The target is an HTH domain-containing protein from uncultured Acetatifactor sp.

Target sequence: MGKKVFTDEEMEMLRNNPYTYSVTPSTLYFTKEFKELFWQEYQKGEVPRQILSKYGYPAEVLGKKRIWGIAHNIKDQYYSEEGLREGSLKKSASANNSNEITEETVRQLQEEVRQLRQEIELIKKISSCSTTGE

Starting minibinder: SDDDDNMVEMNHRIPAPGGDENMIKEFRSNRGGIEVMIMIRRVEDKNGEPVFVLDAMIEADLPKSIMMLLLESIPQELLEVLQ

Computed backbone of the complex, before any changes:
Amino acid sequence: MGKKVFTDEEMEMLRNNPYTYSVTPSTLYFTKEFKELFWQEYQKGEVPRQILSKYGYPAEVLGKKRIWGIAHNIKDQYYSEEGLREGSLKKSASANNSNEITEETVRQLQEEVRQLRQEIELIKKISSCSTTGE
Amino acid sequence: SDDDDNMVEMNHRIPAPGGDENMIKEFRSNRGGIEVMIMIRRVEDKNGEPVFVLDAMIEADLPKSIMMLLLESIPQELLEVLQ
């Protein structure tokens, strides 16, 4: 997984942001307060890039992949038993399968998406039926 | 060649039925050198309107045109189910 490294100028700007808990060349850590603000706006459908920009984190500095990771990590932490907290990252198992892409790889991906489709259909069906007082 | 050359993403927003519960569903796949992440949210926006928000990303060592084709086919099936 290739990570963007912050320049010294970028790190100084990030460190001066009051919502930054700490920053290293490869990693930006947020205060609990920011994670709560992010989550409130995220739950209203706002795009992570726009939320981050609003609070002083330009997308050009962070990069697309870091922004995806920030949104994932805050969501994951929110649903954890301990809830939102500053500076803490749960270590998720990263399965790295950087093998060659084959027809079977694509078929397996298609099948996983089909299963996701079925899960969404079930969720939508339950939402439309379950409130009718059974 | 840079950090974004191996990655494409899409975002879709569609009206959702009222009265349903909010939800977040994440799908992740990382196999055979293809990483896919999809986030589907049912939320009420800042105006109180219910919406589905679908974000999708693919990262792979493939031409961008191929990654776009793969990524377009996945959200299309999901959008059809959500509508």
């Amino acid at each position: 997984m290739g990570k963007k490294v912050f320049t010294d100028e970028e790190m100084e700007m990030l460190r001066n942001n009051p919502y930054t808990y700490s920053v290293t060349p490869s990693t930006l850590y947020f205060t609990k307060e920011f994670k709560e603000l992010f989550w409130q706006e995220y739950q209203k459908g706002e795009v992570p890039r726009q939320i981050l920009s609003k609070y002083g984190y330009p997308a050009e500095v962070l990069g697309k992949k870091r922004i995806w990771g920030i949104a994932h990590n805050i969501k994951d932490q929110y649903y954890s038993e301990e809830g939102l907290r500053e500076g803490s990252l749960k270590k998720s198992a990263s399965a790295n399968n950087s093998n060659e892409i084959t027809e079977e790889t694509v078929r397996q991906l298609q099948e996983e998406v089909r299963q996701l489709r079925q899960e969404i259909e079930l969720i939508k069906k339950i939402s439309s039926c379950s409130t009718t007082g059974e | 060649s840079d950090d974004d050359d191996n990655m494409v993403e899409m975002n879709h927003r569609i009206p959702a039925p009222g009265g349903d519960e909010n939800m977040i569903k994440e799908f992740r796949s990382n196999r055979g050198g293809i990483e896919v992440m999809i986030m589907i949210r049912r939320v009420e926006d800042k105006n109180g309107e219910p919406v589905f928000v679908l974000d999708a990303m693919i990262e792979a060592d493939l031409p961008k045109s191929i990654m776009m084709l793969l990524l377009e086919s996945i959200p299309q099936e999901l959008l059809e189910v959500l509508q």

All structures and binding outcomes here are computed predictions, not measurements.

Introducing R28→P, D45→N and A56→S into the starting binder lowers predicted binding. R28 rests against the target's H72 and hydrogen-bonds to it, whereas proline makes no lasting contact, and nearby K25 loses its salt bridge to the target's E119. Proline also suits strands poorly, which makes it the likeliest culprit. Positions 45 and 56 only graze the target, before and after.

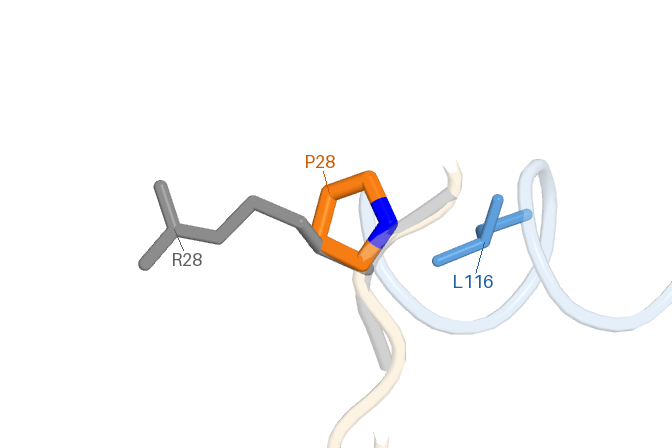
R28→P near the target's L116, with the old binder overlaid on the new pose (old side chain gray, new one orange, target residues blue). Throughout, dashed lines are the polar contacts of just the one model drawn; the text follows the consensus of the predictions, so the two can differ.

If I had to sum up the prediction for I34→Y, K46→R and F52→Y in a word, it'd be "better." Where K46 only brushes the target, arginine forms salt bridges with its E41 and E46, despite the like-charged K54 nearby. Y52 gains contact with the target's I123, while Y34 keeps the target's I101 but lets go of T105. The new charge pairs may explain the gain, though the binder also shifts. All three substitutions enter the working design.

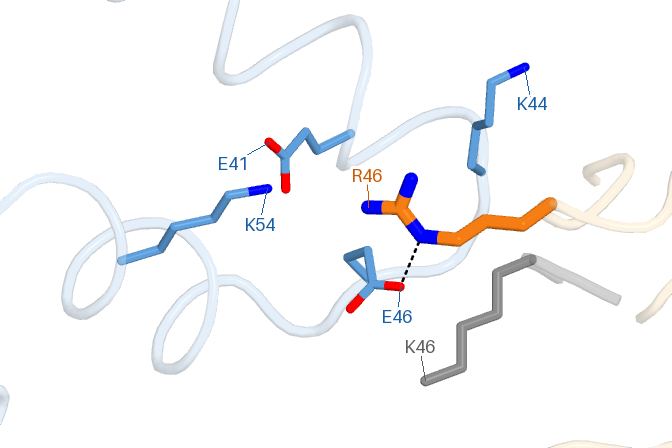
K46→R with the target's E41, K44, E46 and K54.

D20→F, S29→V and Y34→F, when placed in the working design, leave predicted binding about where it was. F20 settles against the target's S127, but valine cannot make serine's hydrogen bond to the target's E112, and F34 drifts off the target's I101. Gains and losses may cancel, and the substitutions are not kept.

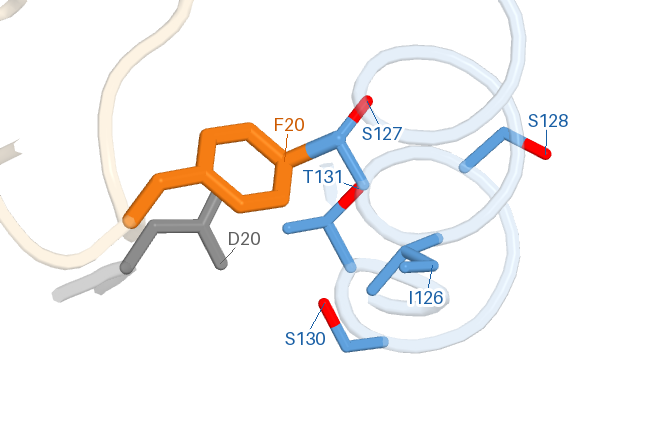
D20→F with the target's I126, S127, S128, S130 and T131.

In the design with E9→R, D20→S and Q76→R, the modelled interaction is greatly weakened. No reliable bound arrangement emerges, so only the old contacts offer clues. Positions 20 and 76 contribute little contact, but E9 forms a salt bridge with the target's R49. Reversing that charge plausibly turns attraction into repulsion.

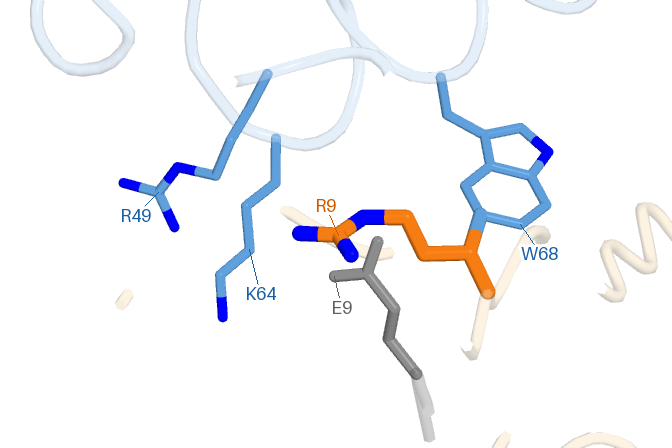
E9→R with the target's R49, K64 and W68.

R13→A yields a binder predicted to grip the target less firmly than the working design. From the first strand, arginine donates a hydrogen bond to the backbone of the target's G45. Alanine has neither the reach nor the donor, and the binder shifts. As this substitution comes alone, it suggests that the long, polar side chain helps hold the binder in place.

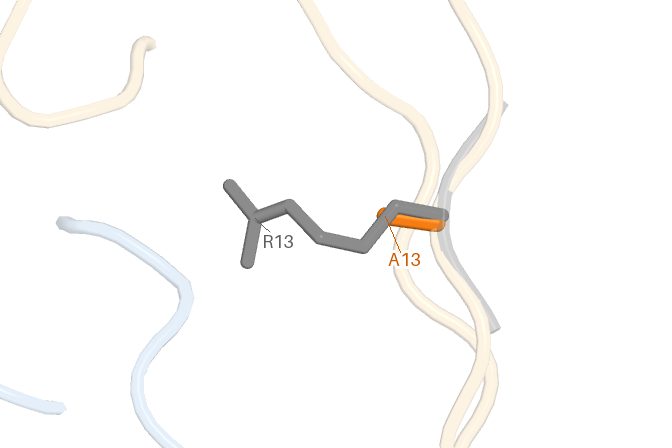
R13→A, with the old binder overlaid on the new pose.

Introducing N11→V, F27→A and V43→A sharply lowers predicted binding. F27 lies across E112, V113 and L116 on a target helix, and alanine retains only L116. V11 still touches the target's V47 but gives up asparagine's hydrogen bond to R49, while position 43 trades the target's Q43 for K44. Removing the ring's broad surface probably hurts, though the blame may be shared.

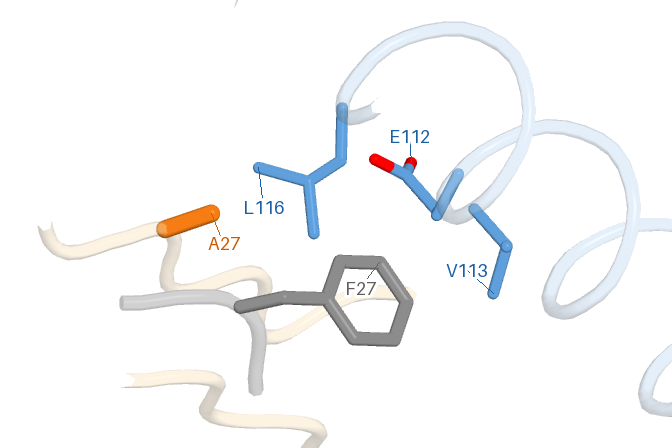
F27→A with the target's E112, V113 and L116.

In a word, the forecast for M39→Y is "worse," and by a wide margin. Methionine, on the binder's third strand, touches both W68 and K75 of the target. Tyrosine keeps only W68, and the binder moves. A slim, flexible chain seems to fit this space in a way that a rigid ring cannot.

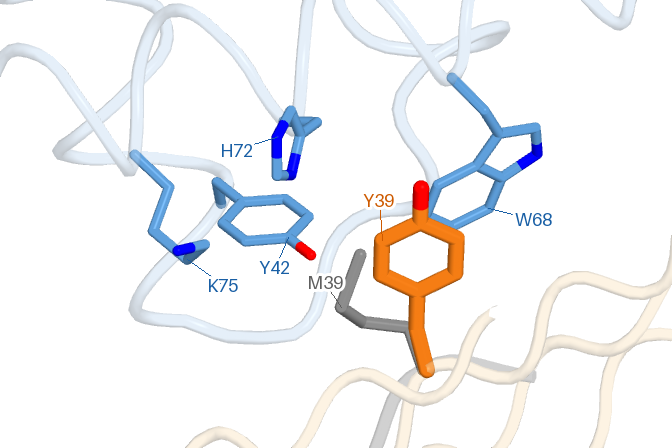
M39→Y with the target's Y42, W68, H72 and K75.

D4→W, E9→Q and L69→I, placed in the working design, shift predicted binding very unfavorably. D4 hydrogen-bonds to the backbone of the target's K64 and K65, whereas tryptophan finds no stable partner. Neutral Q9 gives up the salt bridge with the target's R49, and I69 loses leucine's contact with the target's Q110 and V113. Each position sheds something, so none can be singled out.

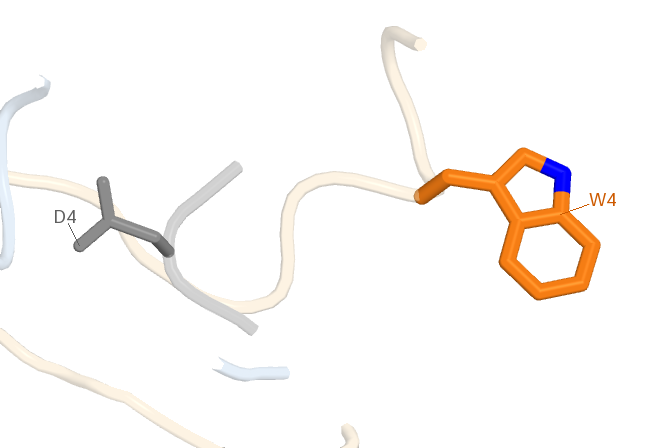
D4→W, with the old binder overlaid on the new pose.

With I24→Q, R28→Y and I38→L, the computed interaction becomes far weaker, and the binder has no dependable placement. In the working design, I24 nestles against the target's W39, Y42 and K75, R28 hydrogen-bonds to its H72, and I38 touches its L116. Polar glutamine may be a poor partner for the aromatic rings, but the other substitutions could matter as much.

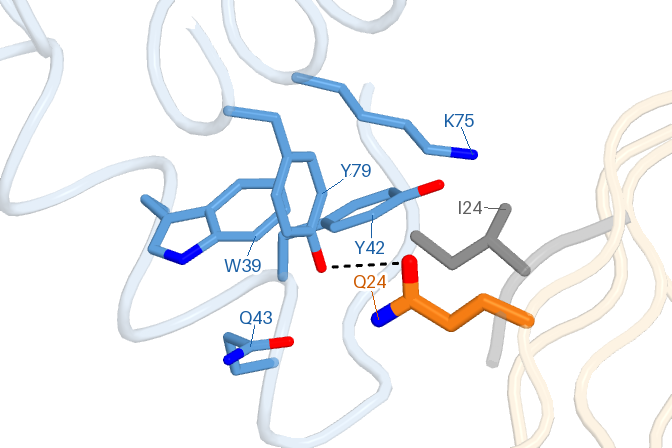
I24→Q with the target's W39, Y42, Q43, K75 and Y79.

G32→L, M39→R and A56→D yield a binder expected to hold on much less firmly, again with no trustworthy bound structure. Arginine would put a positive charge where M39 meets the target's K75, and aspartate a negative one near its W68. Leucine may crowd the loop where G32 skims the target's N99 to I101 and T105. All three explanations are tentative.

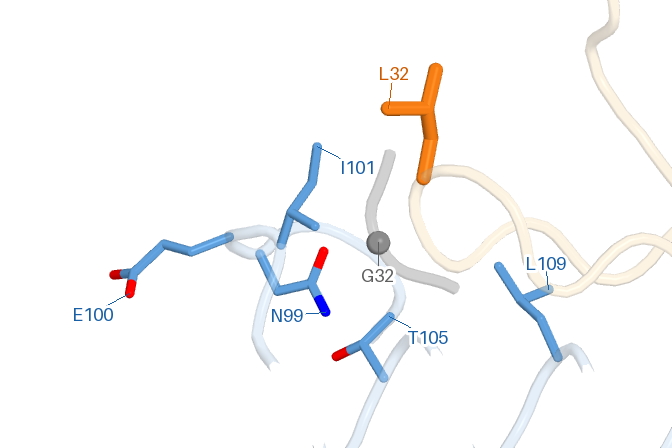
G32→L overlaid on the earlier design's pose, with the target's N99, E100, I101, T105 and L109.

Introducing F27→I lowers predicted binding. Isoleucine keeps the target's L116 and picks up I120, but loses E112 and V113, the same partners that alanine loses. The binder shifts too, and its D4 gives up a hydrogen bond to the backbone of the target's K65. Being hydrophobic is apparently not enough here: the ring's shape and reach seem to count.

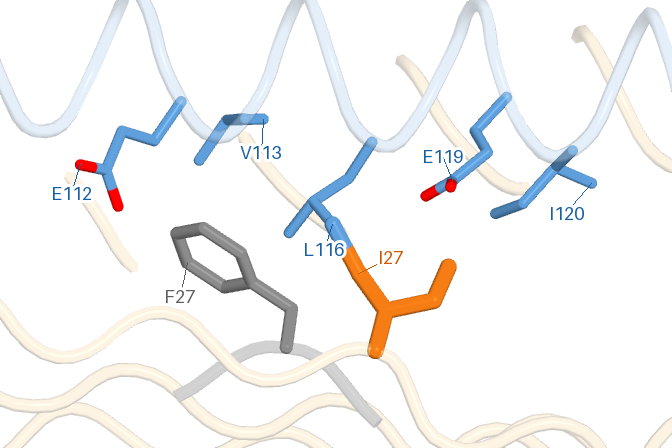
F27→I with the target's E112, V113, L116, E119 and I120.

My short verdict on the prediction for S1→L, D45→E and R46→H is "much worse." Position 1 stays off the target, and position 45 still only grazes its K44. The clearest change is at 46, where histidine, shorter and mostly uncharged, loses arginine's salt bridges to the target's E41 and E46. That points to a need for a long, positive side chain, without proving it.

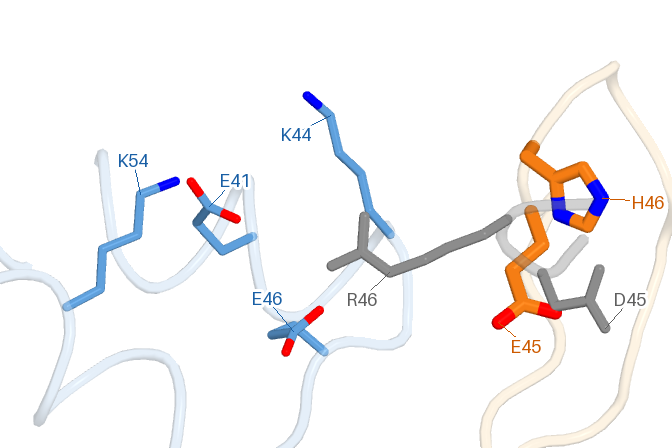
R46→H and D45→E with the target's E41, K44, E46 and K54.

P75→V, when placed in the working design, shifts predicted binding very favorably. Proline, in the binder's second helix, touches the target's I120 and K124, yet valine makes no persistent contact, so the local contacts don't explain the gain. Valine restores a backbone NH and may let the helix settle differently. The binder does reposition, bringing its M7 against the target's K64 and W68. V75 joins the working design.

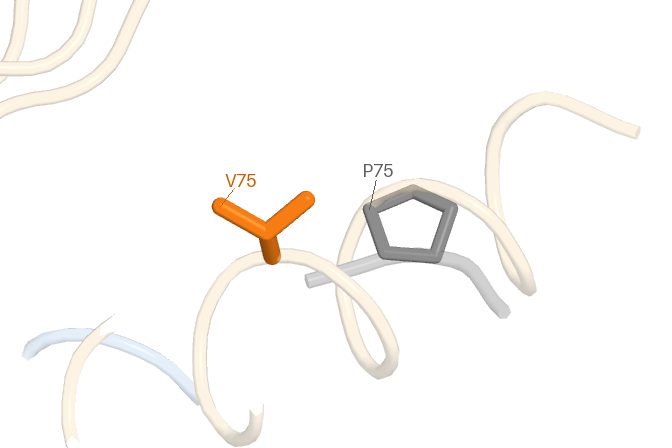
P75→V, with the old binder overlaid on the new pose.

In the design with I24→E, Y34→I and E80→D, the modelled interaction is much weaker. E24 hydrogen-bonds to the target's Y79 but abandons W39. In the working design, Y34 now hydrogen-bonds to the backbone of the target's T105 and touches L109; isoleucine does neither, lying against I101 and T105. Shorter D80 loses glutamate's salt bridge to the target's R117. Any of these losses could contribute.

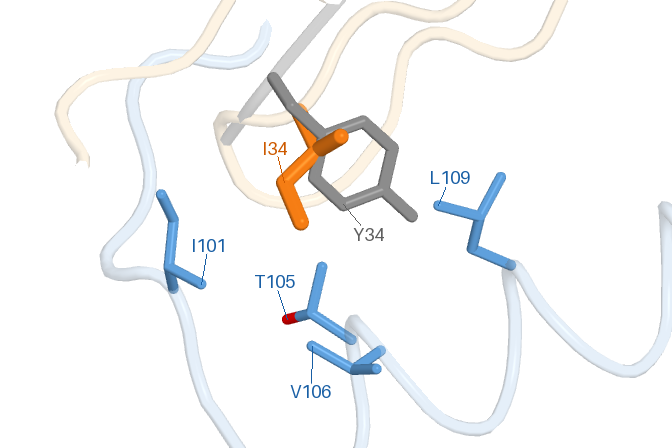
Y34→I with the target's I101, T105, V106 and L109.

E59→H yields a binder predicted to grip about as firmly as the working design. Glutamate, on the fourth strand, forms a salt bridge with the target's K65, while histidine rests against the target's M1 instead. That bridge looks dispensable, perhaps because the binder's E35 also pairs with K65. The working design keeps E59.

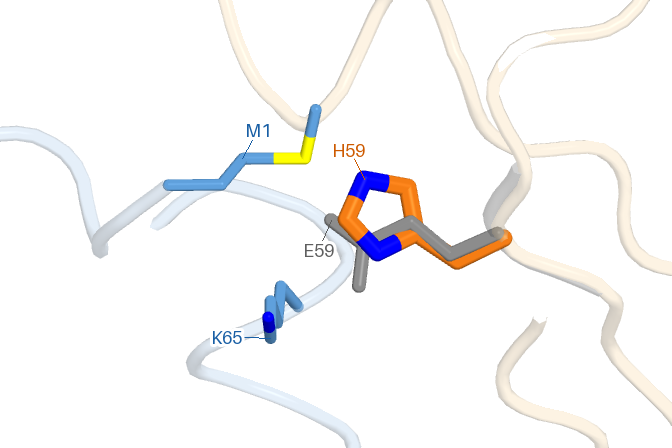
E59→H with the target's M1 and K65.

Introducing E44→R leaves predicted binding essentially intact. Both side chains only brush the target's Q43 and K44, which probably explains why reversing the charge matters so little. This substitution is not carried forward.

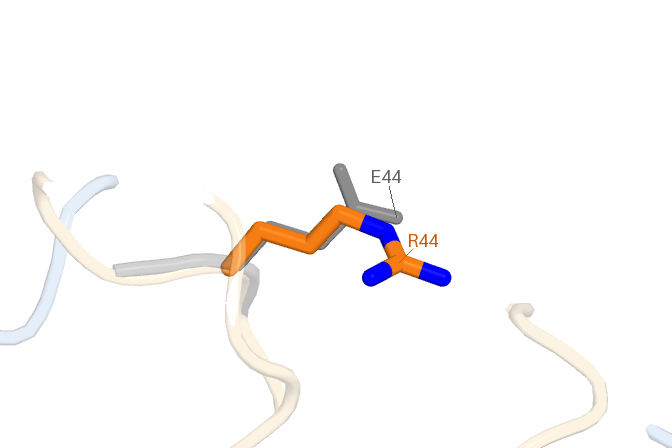
A close-up of E44→R.

The best design overall carries I34→Y, K46→R, F52→Y and P75→V. It is predicted to bind far better than the starting binder, with a confidently modelled interface.

Final sequence: SDDDDNMVEMNHRIPAPGGDENMIKEFRSNRGGYEVMIMIRRVEDRNGEPVYVLDAMIEADLPKSIMMLLLESIVQELLEVLQ

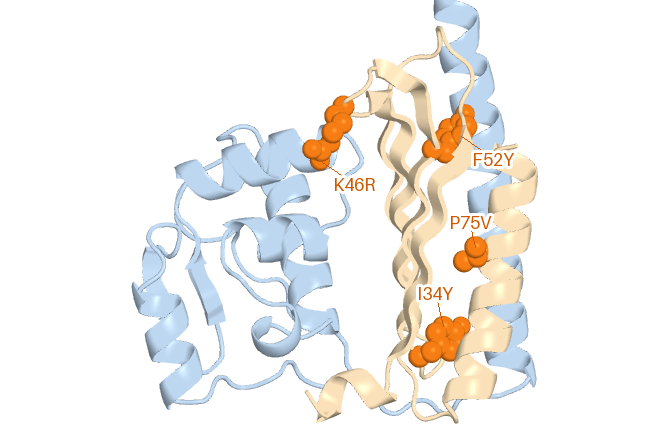
The final complex, with the target pale blue, the binder pale orange and the side chains that differ from the start as orange spheres.

The predictions favor a binder that covers two hydrophobic surfaces. Along the target helix bearing L109, V113, L116 and I120, the binder presents F27, V36, I40, I74, L78 and V81, with the ring at 27 preferred over isoleucine. Around the target's W39, W68 and K75, it presents I24 and methionines at 7, 37, 39 and 57. Flexible methionine beats tyrosine at 39.

Among polar contacts, the predictions favor arginine at binder position 13 for the backbone of the target's G45. Less certainly, since they change only alongside other residues, they favor arginine at 46 for the target's E46, aspartate at 4 and glutamate at 9 near the target's K64, and tyrosine at 34 beside its T105. Binder positions 44 and 59 tolerate the changes tried.

The models argue against proline at binder position 75, where valine does far better, and against trimming the side chains at 13 or 27. More tentatively, they disfavor proline at 28, polar residues at 24, and positive charges at 9 or 39, where the target brings arginine or lysine of its own.